Interviewer: The target is a bacterial protein-tyrosine-phosphatase, possibly one domain of a longer protein, and the binder is an 81-residue minibinder. Here are the two starting sequences.

Target: MKKKYGVLFVCTGNTCRSPMAEGLLKIKLLGEFNRRISVKSAGILGISGSSATAHAIDAVFDYGADITKHVACGISEALLKESNLVLCMARNHREYLIERFPHFQDNYFLLKDFAAASKSAAPDIIDPIGATLAGYRECCQIIDEEIERILPVILRFVDDKFSN

Starting binder: MKFNEKQSDELIKKIEEVMKTYKLTEEEKSTLKYLLNKLKFMKKRKKNKAYFSEAFLDYFKKQMGKAGEDIYNFIKKLKKQ

Predicted starting complex, target first:
Amino acid sequence: MKKKYGVLFVCTGNTCRSPMAEGLLKIKLLGEFNRRISVKSAGILGISGSSATAHAIDAVFDYGADITKHVACGISEALLKESNLVLCMARNHREYLIERFPHFQDNYFLLKDFAAASKSAAPDIIDPIGATLAGYRECCQIIDEEIERILPVILRFVDDKFSN
Amino acid sequence: MKFNEKQSDELIKKIEEVMKTYKLTEEEKSTLKYLLNKLKFMKKRKKNKAYFSEAFLDYFKKQMGKAGEDIYNFIKKLKKQ
Repeated sequence: MKKKYGVLFVCTGNTCRSPMAEGLLKIKLLGEFNRRISVKSAGILGISGSSATAHAIDAVFDYGADITKHVACGISEALLKESNLVLCMARNHREYLIERFPHFQDNYFLLKDFAAASKSAAPDIIDPIGATLAGYRECCQIIDEEIERILPVILRFVDDKFSN
Repeated sequence: MKFNEKQSDELIKKIEEVMKTYKLTEEEKSTLKYLLNKLKFMKKRKKNKAYFSEAFLDYFKKQMGKAGEDIYNFIKKLKKQ
């Protein structure tokens, strides 16, 4: 099995925020980076099987991403072990991972804090559950902007890991 | 890098031309669709100008071969105006 750099997005249910983030990063990966980077998402609830919400699907479609085949997945030690970078949508997700799976805690970051020049006054990406499509679109835009910001850093880490 | 409505219209047309002109992988098509859809979505809302970071555009240029160079050179031309 070829070794990959694992990026894992984490939210609560894995039906809204983290599937949108997964789809948005995937559509930006080209060439060797597409082959070398594994992008996945999971939820801290541990419940599996659900599709992404209809509003999440519609929101990422604005960007040309397709998450219609997404199946919700619970966090596991196996997923965390495979991941080099774990990007949490909110502080409570990161706190959960540290408490439950401390062995990999050096890999756990808030999406808004990762590679940021300064700490955000609003470090959580707000859960859009129950919101209108417009609310999901605003959430999606925030996620897309953060992914564009961090992409060069992710690519540099990938290069560093596989250079030699 | 921000694009006003006129610049976005011109860039949309250029990207659509590139998608017809070059043989592209599925990954390359997906990334061009991302650019295209973001430009169209922001234009439709009229609330915000479309934004792409310079680092992302440089990565895009390097990874897309001649199609990427064509689009990147077009962007440079737009921003000089």

How does the starting design sit?

Designer: It lays its second and third helices, and the loop between them, on the target. From helix 2, Tyr34 touches the target's Ile27, Lys28, Tyr63 and Asp144, and hydrogen-bonds to Asp144 and Glu148. Lys38 forms salt bridges with the same two acids, and Phe41 lies against Asp62 and Arg137. From helix 3, Phe56 and Tyr59 cover a greasier area that includes Leu30, Phe33, Leu151 and Leu155. All of this is computed, not measured: a model predicts each interface and scores it, and the changes in binding come from those scores. Whether any of these designs really binds is unknown.

Interviewer: The first mutant makes two swaps in helix 2, Glu27 to Gln and Lys38 to Tyr. Glu27 hydrogen-bonds to the target's Asn34. What happens?

Designer: The pair is predicted to destabilize the complex strongly, so the template stays as it is. The model no longer settles on a reliable arrangement, so there are no new contacts to read. Lys38 gives up a positive charge that faces Asp144 and Glu148, which probably hurts, but the two swaps can't be separated here.

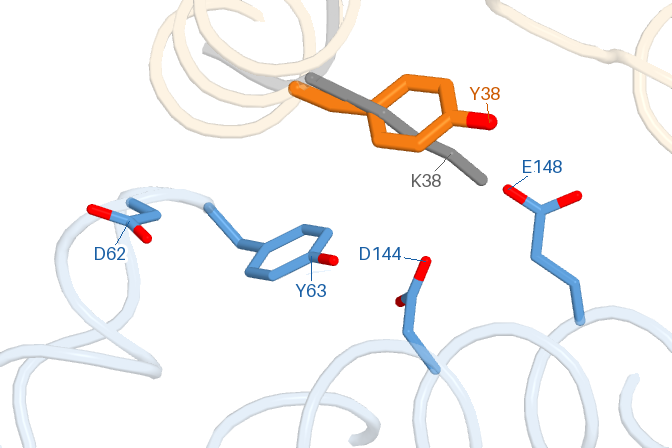
Lys38 to Tyr, with the old side chain in gray, the new one in orange and the target's Asp62, Tyr63, Asp144 and Glu148 in blue. In every panel, a dashed line is a polar contact in that particular model; only those that persist from model to model count as bonds in the text.

Interviewer: Next, Glu27 to Asp alone, which keeps the acid but shortens it.

Designer: This mutant is expected to be a stronger binder, and it becomes the template. Glu27 reaches the target's Asn34; Asp27 instead rests on Leu30 and hydrogen-bonds to the backbone of Gly31. The shorter acid seems to suit this loop better.

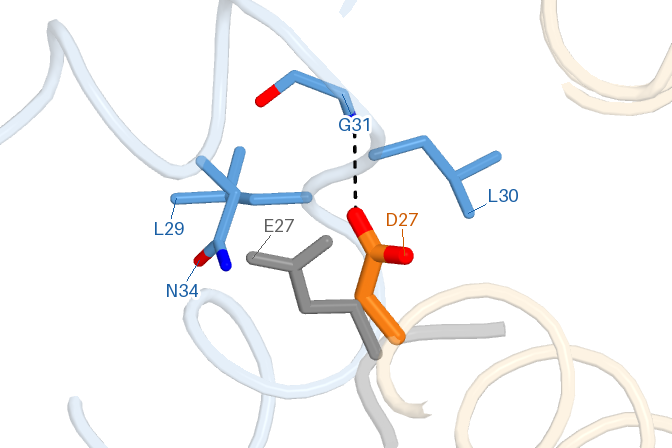
Glu27 to Asp beside the target's Leu29, Leu30, Gly31 and Asn34.

Interviewer: Then Lys44 to Arg, near the end of helix 2. Lys44 has no steady contact with the target.

Designer: No real change is predicted, and the template stands. Arg44 only grazes the target's Asp62. The charges are opposite, but so slight a touch probably adds little.

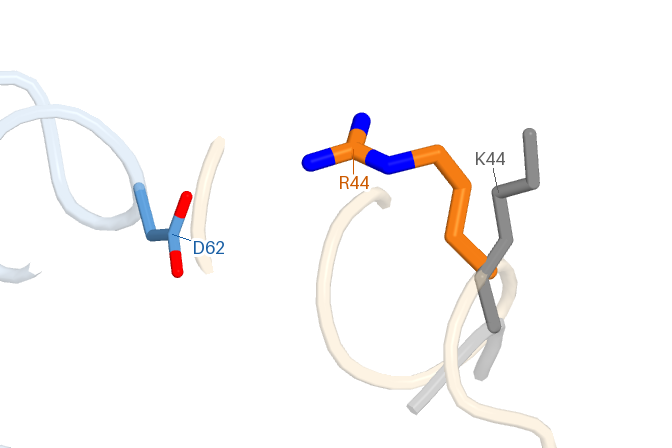
Lys44 to Arg near the target's Asp62.

Interviewer: Now a double mutant: Asn37 to Asp in helix 2 and Phe56 to Met in helix 3. Asn37 sits against the target's Tyr63, and Phe56 against Lys28, Glu148 and Leu151.

Designer: Together they are predicted to destabilize the complex badly, and neither is kept. The predicted interface becomes too uncertain to interpret. One swap adds a negative charge and the other removes an aromatic ring; either could be responsible.

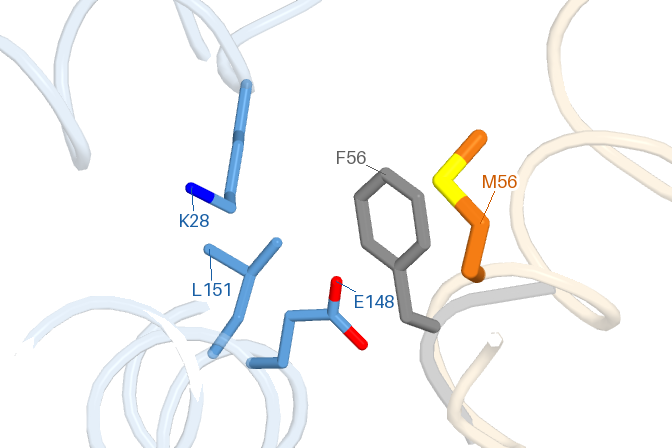
Phe56 to Met beside the target's Lys28, Glu148 and Leu151.

Interviewer: Phe41 to Lys comes next, a ring traded for a charged chain where the target offers Asp62 and Arg137.

Designer: A much weaker binder is expected, so Phe41 stays. The model has no dependable placement for Lys41. Asp62 might welcome a positive charge, but Arg137 would repel it, and the ring's nonpolar surface is gone; that is a likely reason for the loss.

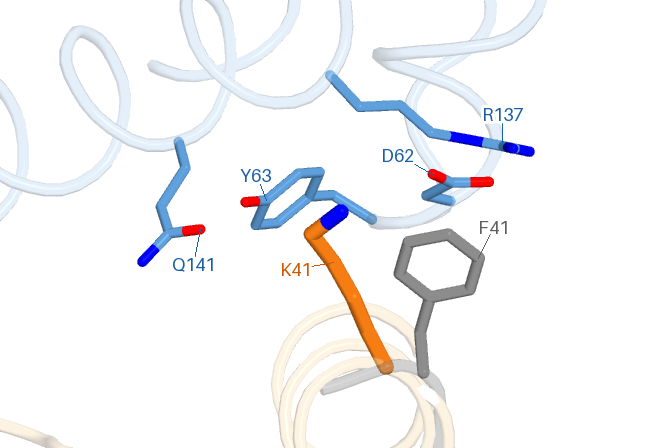
Phe41 to Lys among the target's Asp62, Tyr63, Arg137 and Gln141.

Interviewer: Thr31 to Ala, in helix 2. Thr31 hydrogen-bonds to the backbone of the target's Ile27 and also touches Leu30.

Designer: The swap is predicted to stabilize the complex, and Ala31 joins the template. The hydrogen bond disappears while the contact with Leu30 remains. A small nonpolar side chain apparently suits Leu30 well enough to make up for the lost bond.

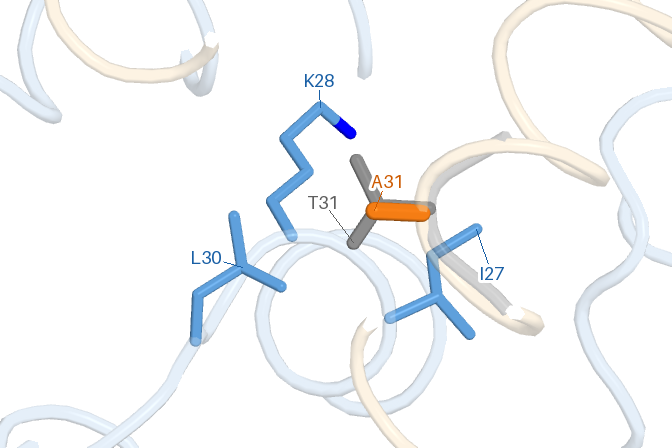
Thr31 to Ala beside the target's Ile27, Lys28 and Leu30.

Interviewer: What about Tyr34 to Arg? Tyr34 has those two acids, Asp144 and Glu148, within reach.

Designer: It is predicted to destabilize the complex strongly, and the template keeps Tyr34. No trustworthy pose emerges for Arg34. Arginine could pair with the acids, but it lacks the tyrosine's ring and brings a positive charge towards the target's Lys28, which probably outweighs that.

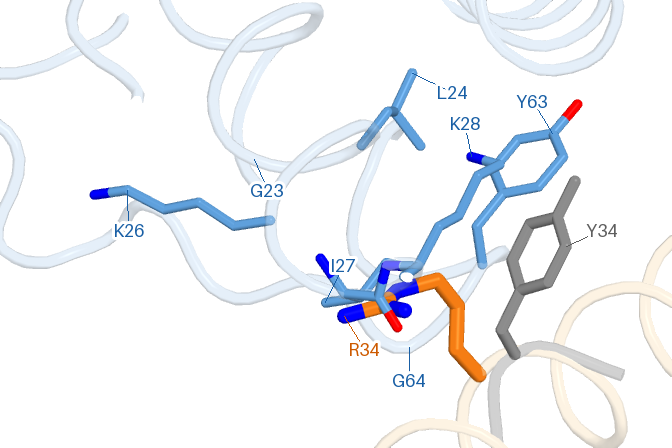
Tyr34 to Arg near the target's Gly23, Leu24, Lys26, Ile27, Lys28, Tyr63 and Gly64.

Interviewer: The next mutant pairs Phe41 to Leu with Gln63 to Glu, in helix 3. Gln63 lies on the target's Leu30 and Phe33.

Designer: The pair is expected to make a stronger binder, and both swaps enter the template. Leu41 keeps Asp62 and trades Arg137 for Tyr63, while Glu63 holds the same two neighbors as Gln63. Nearby, the binder's Arg45 gains a salt bridge with Asp62, though it also comes close to the like-charged Arg137. Lys38 loses its touch on Tyr63, and Met42 its touch on Gln141. Which swap helps is unresolved.

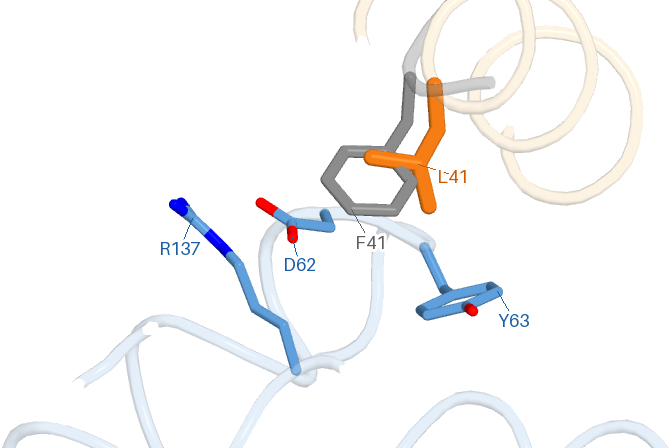
Phe41 to Leu beside the target's Asp62, Tyr63 and Arg137.

Interviewer: Tyr34 to Arg returns on this newer template, now with Met64 to Pro in helix 3. Met64 touches the target's Leu30.

Designer: Again the complex is predicted to be strongly destabilized, and the template is unchanged. The model can't place the interface with any confidence. Arg34 fares just as badly without its partner, so it is probably enough to explain the loss. Proline generally disrupts helices, but its own share here is unknown.

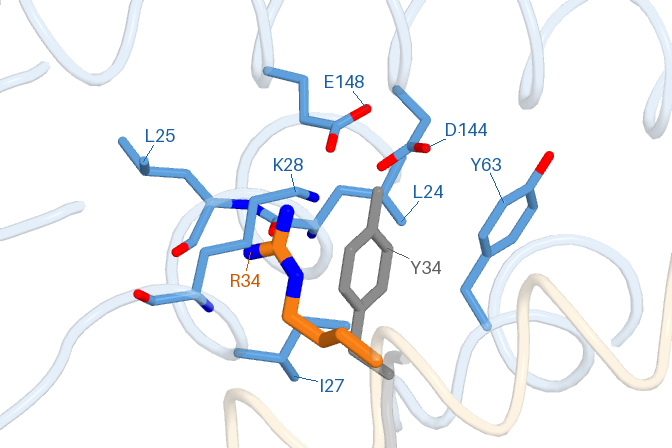
Tyr34 to Arg near the target's Leu24, Leu25, Ile27, Lys28, Tyr63, Asp144 and Glu148.

Interviewer: Leu41 to Tyr puts an aromatic ring back at position 41, this time with a hydroxyl.

Designer: It is expected to bind about as well as the template, which keeps Leu41. Tyr41 touches Asp62 and Arg137 rather than Asp62 and Tyr63. Asn37 gains a hydrogen bond to the backbone of Phe61 and a contact with Gly64, and Lys38 regains Tyr63, but Arg45 loses its salt bridge with Asp62. The gains and losses seem to cancel.

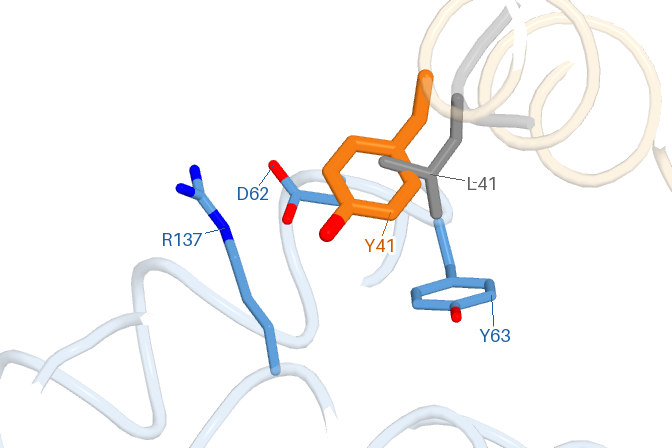
Leu41 to Tyr beside the target's Asp62, Tyr63 and Arg137.

Interviewer: Ala31 to Val is combined with Arg45 to Ser, in the loop. Arg45 holds a salt bridge with Asp62 and a hydrogen bond to Gln141.

Designer: Hardly any difference is predicted, so neither swap is carried forward. Val31 touches Lys28 as well as Leu30, while Ser45 has no steady partner on the target. Perhaps Arg45's contacts are worth little, since it also sits near the like-charged Arg137, or perhaps the valine offsets their loss.

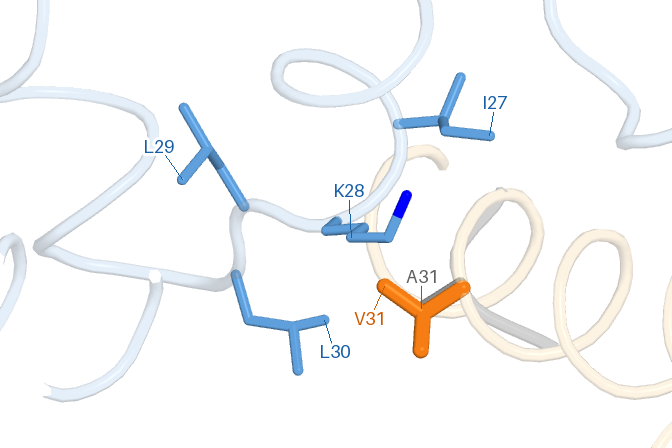
Ala31 to Val beside the target's Ile27, Lys28, Leu29 and Leu30.

Interviewer: Two swaps in helix 3 now: Phe56 to Ala and Tyr59 to Met. Tyr59 touches Leu30, Phe33, Leu151 and Leu155, and hydrogen-bonds to the backbone of Lys28 and Leu30.

Designer: This mutant is expected to be a far weaker binder, and the template keeps both rings. The predicted interface loses its definition. Two aromatic side chains go at once, and methionine can't replace the tyrosine's hydroxyl, so a large loss is plausible, though it can't be divided between them.

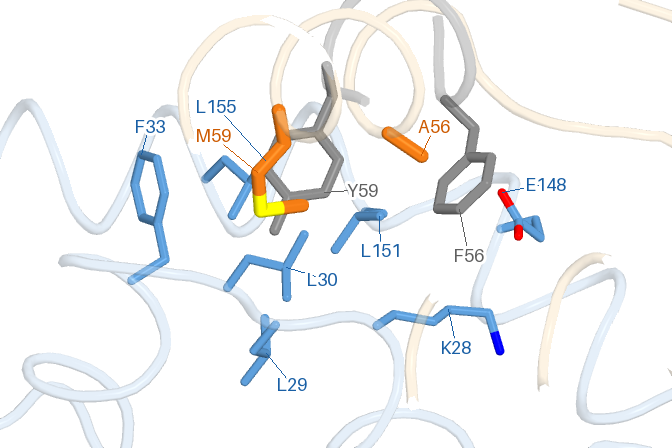
Phe56 to Ala and Tyr59 to Met among the target's Lys28, Leu29, Leu30, Phe33, Glu148, Leu151 and Leu155.

Interviewer: Tyr34 to Lys, together with Asn37 to Val?

Designer: The complex is predicted to be strongly destabilized, and both swaps are dropped. No firm pose is available for either residue. Lys34, like arginine, lacks the ring and adds a positive charge near Lys28, a likely problem; what Val37 contributes is unclear.

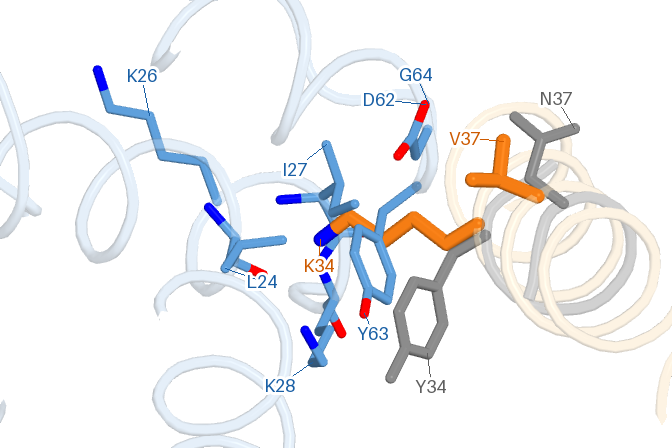
Tyr34 to Lys and Asn37 to Val near the target's Leu24, Lys26, Ile27, Lys28, Asp62, Tyr63 and Gly64.

Interviewer: Asp27 to Val, alone, gives up the acid for a nonpolar side chain.

Designer: A far weaker binder is expected, so Asp27 stays. Val27 still touches Leu30 but loses the hydrogen bond to the backbone of Gly31. Since the greasy contact survives, the missing polar one is the likelier reason.

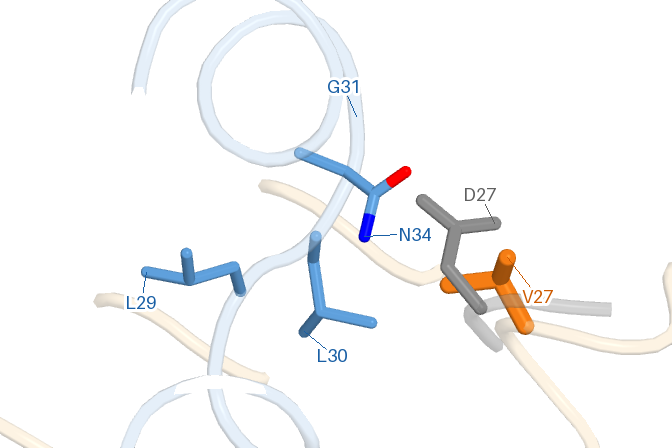
Asp27 to Val beside the target's Leu29, Leu30, Gly31 and Asn34.

Interviewer: Asn37 to Gly and Leu39 to Ala, both in helix 2. Leu39 has no steady contact with the target.

Designer: Together they are predicted to stabilize the complex, and both join the template. Gly37 merely brushes Asp62, and Ala39 touches nothing steadily. Elsewhere, Ser30 reaches Ile27, Tyr34 adds Glu148 and Lys38 regains Tyr63, whereas Arg45 loses Asp62 and Gln141, and Ala55 loses Pro152. The contacts don't show which swap matters.

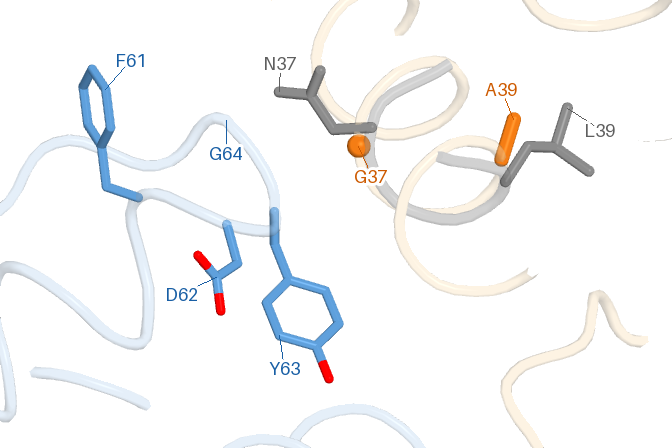
Asn37 to Gly and Leu39 to Ala near the target's Phe61, Asp62, Tyr63 and Gly64.

Interviewer: Glu28 to Asp in helix 2, with Tyr51 to Ser in the loop. Glu28 lies on Leu30, and Tyr51 skims Glu145 and Glu148.

Designer: The pair is predicted to destabilize the complex, plainly but not drastically, and the template holds. Asp28 only skims Leu30, and Ser51 keeps just a light touch on Glu148. Both side chains are smaller, which may explain the thinner contact, but the loss can't be assigned to one.

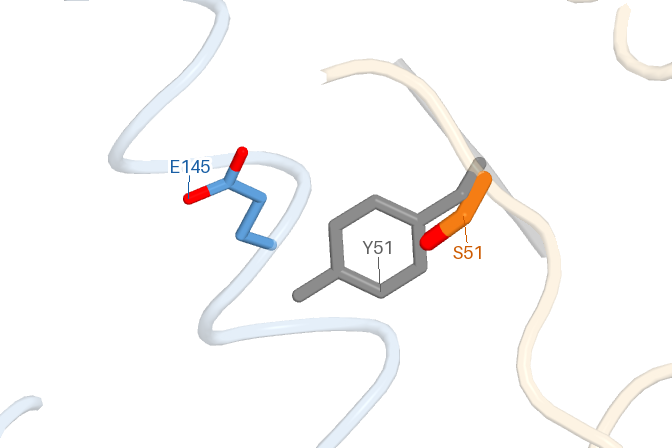
Tyr51 to Ser near the target's Glu145.

Interviewer: Gly37 to Ala, with Asn48 to Pro in the loop. Asn48 has no steady contact.

Designer: A weaker binder is expected, and neither swap is kept. Ala37 gains contact with Tyr63, and Pro48 lightly meets Gln141. More contact with a worse prediction means the contacts don't explain this one.

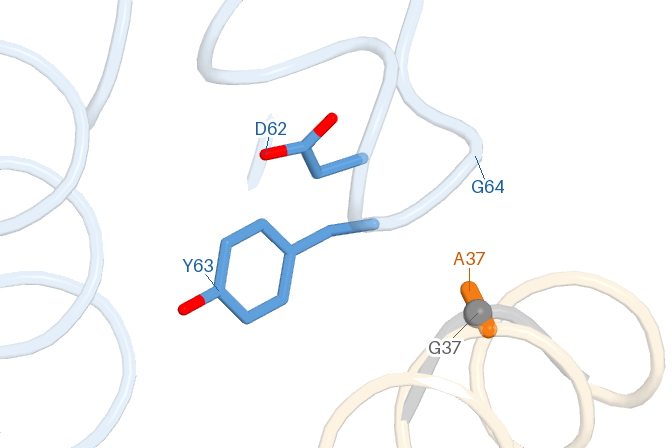
Gly37 to Ala near the target's Asp62, Tyr63 and Gly64.

Interviewer: Phe56 to Tyr and Leu57 to Ile, in helix 3. Leu57 has no steady contact with the target.

Designer: They are predicted to leave the complex about as stable as before, so the template doesn't change. Tyr56 keeps Lys28 and Leu151 but drops Glu148, and Ile57 stays clear of the target. Keeping an aromatic ring at 56 probably preserves most of what matters.

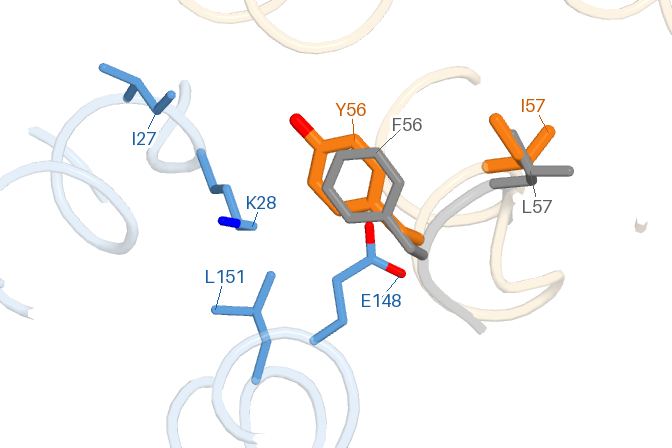
Phe56 to Tyr and Leu57 to Ile near the target's Ile27, Lys28, Glu148 and Leu151.

Interviewer: So which design comes out best overall?

Designer: The template that carries Asp27, Ala31, Gly37, Ala39, Leu41 and Glu63. It is expected to be a much stronger binder than the starting design, and its interface is predicted with confidence.

Final binder: MKFNEKQSDELIKKIEEVMKTYKLTEDEKSALKYLLGKAKLMKKRKKNKAYFSEAFLDYFKKEMGKAGEDIYNFIKKLKKQ

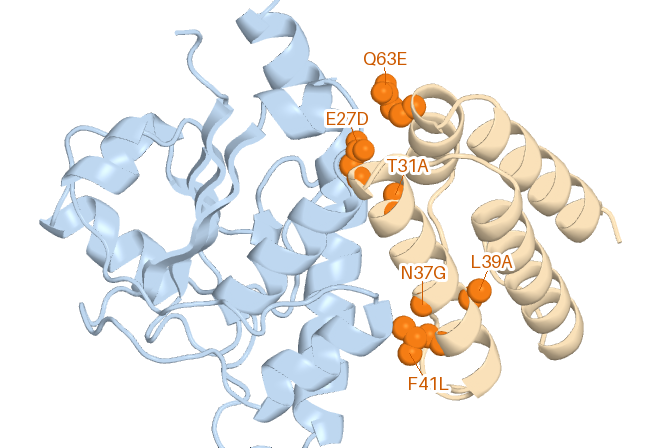
The whole final complex, with the target in pale blue, the binder in pale orange and the side chains that differ from the start as orange spheres.

Interviewer: What does this target want from a binder?

Designer: The predictions favor a tyrosine at 34, between Ile27, Lys28 and Tyr63 and within reach of Asp144 and Glu148; arginine fails there even alone, and lysine fails in company. They favor a short acid at 27, for the backbone of Gly31, and not valine. At 31, a small nonpolar side chain suits Leu30. Position 41 accepts leucine or an aromatic residue near Asp62, Tyr63 and Arg137, but not lysine.

Other lessons are less certain because the swaps came in pairs. An aromatic ring at 56 looks important, as does Tyr59 over Leu30, Phe33, Leu151 and Leu155. Lys38 is worth keeping opposite Asp144 and Glu148. Glycine at 37 appears in the best design, yet its benefit is never isolated. Arg45 looks replaceable, despite its charged partners.

The broad pattern is aromatic and nonpolar side chains over the greasy patches, with polar groups matched to particular partners. What to avoid is a positive charge in place of a side chain that fills space, especially near Lys28 or Arg137, and the assumption that more contacts mean stronger predicted binding.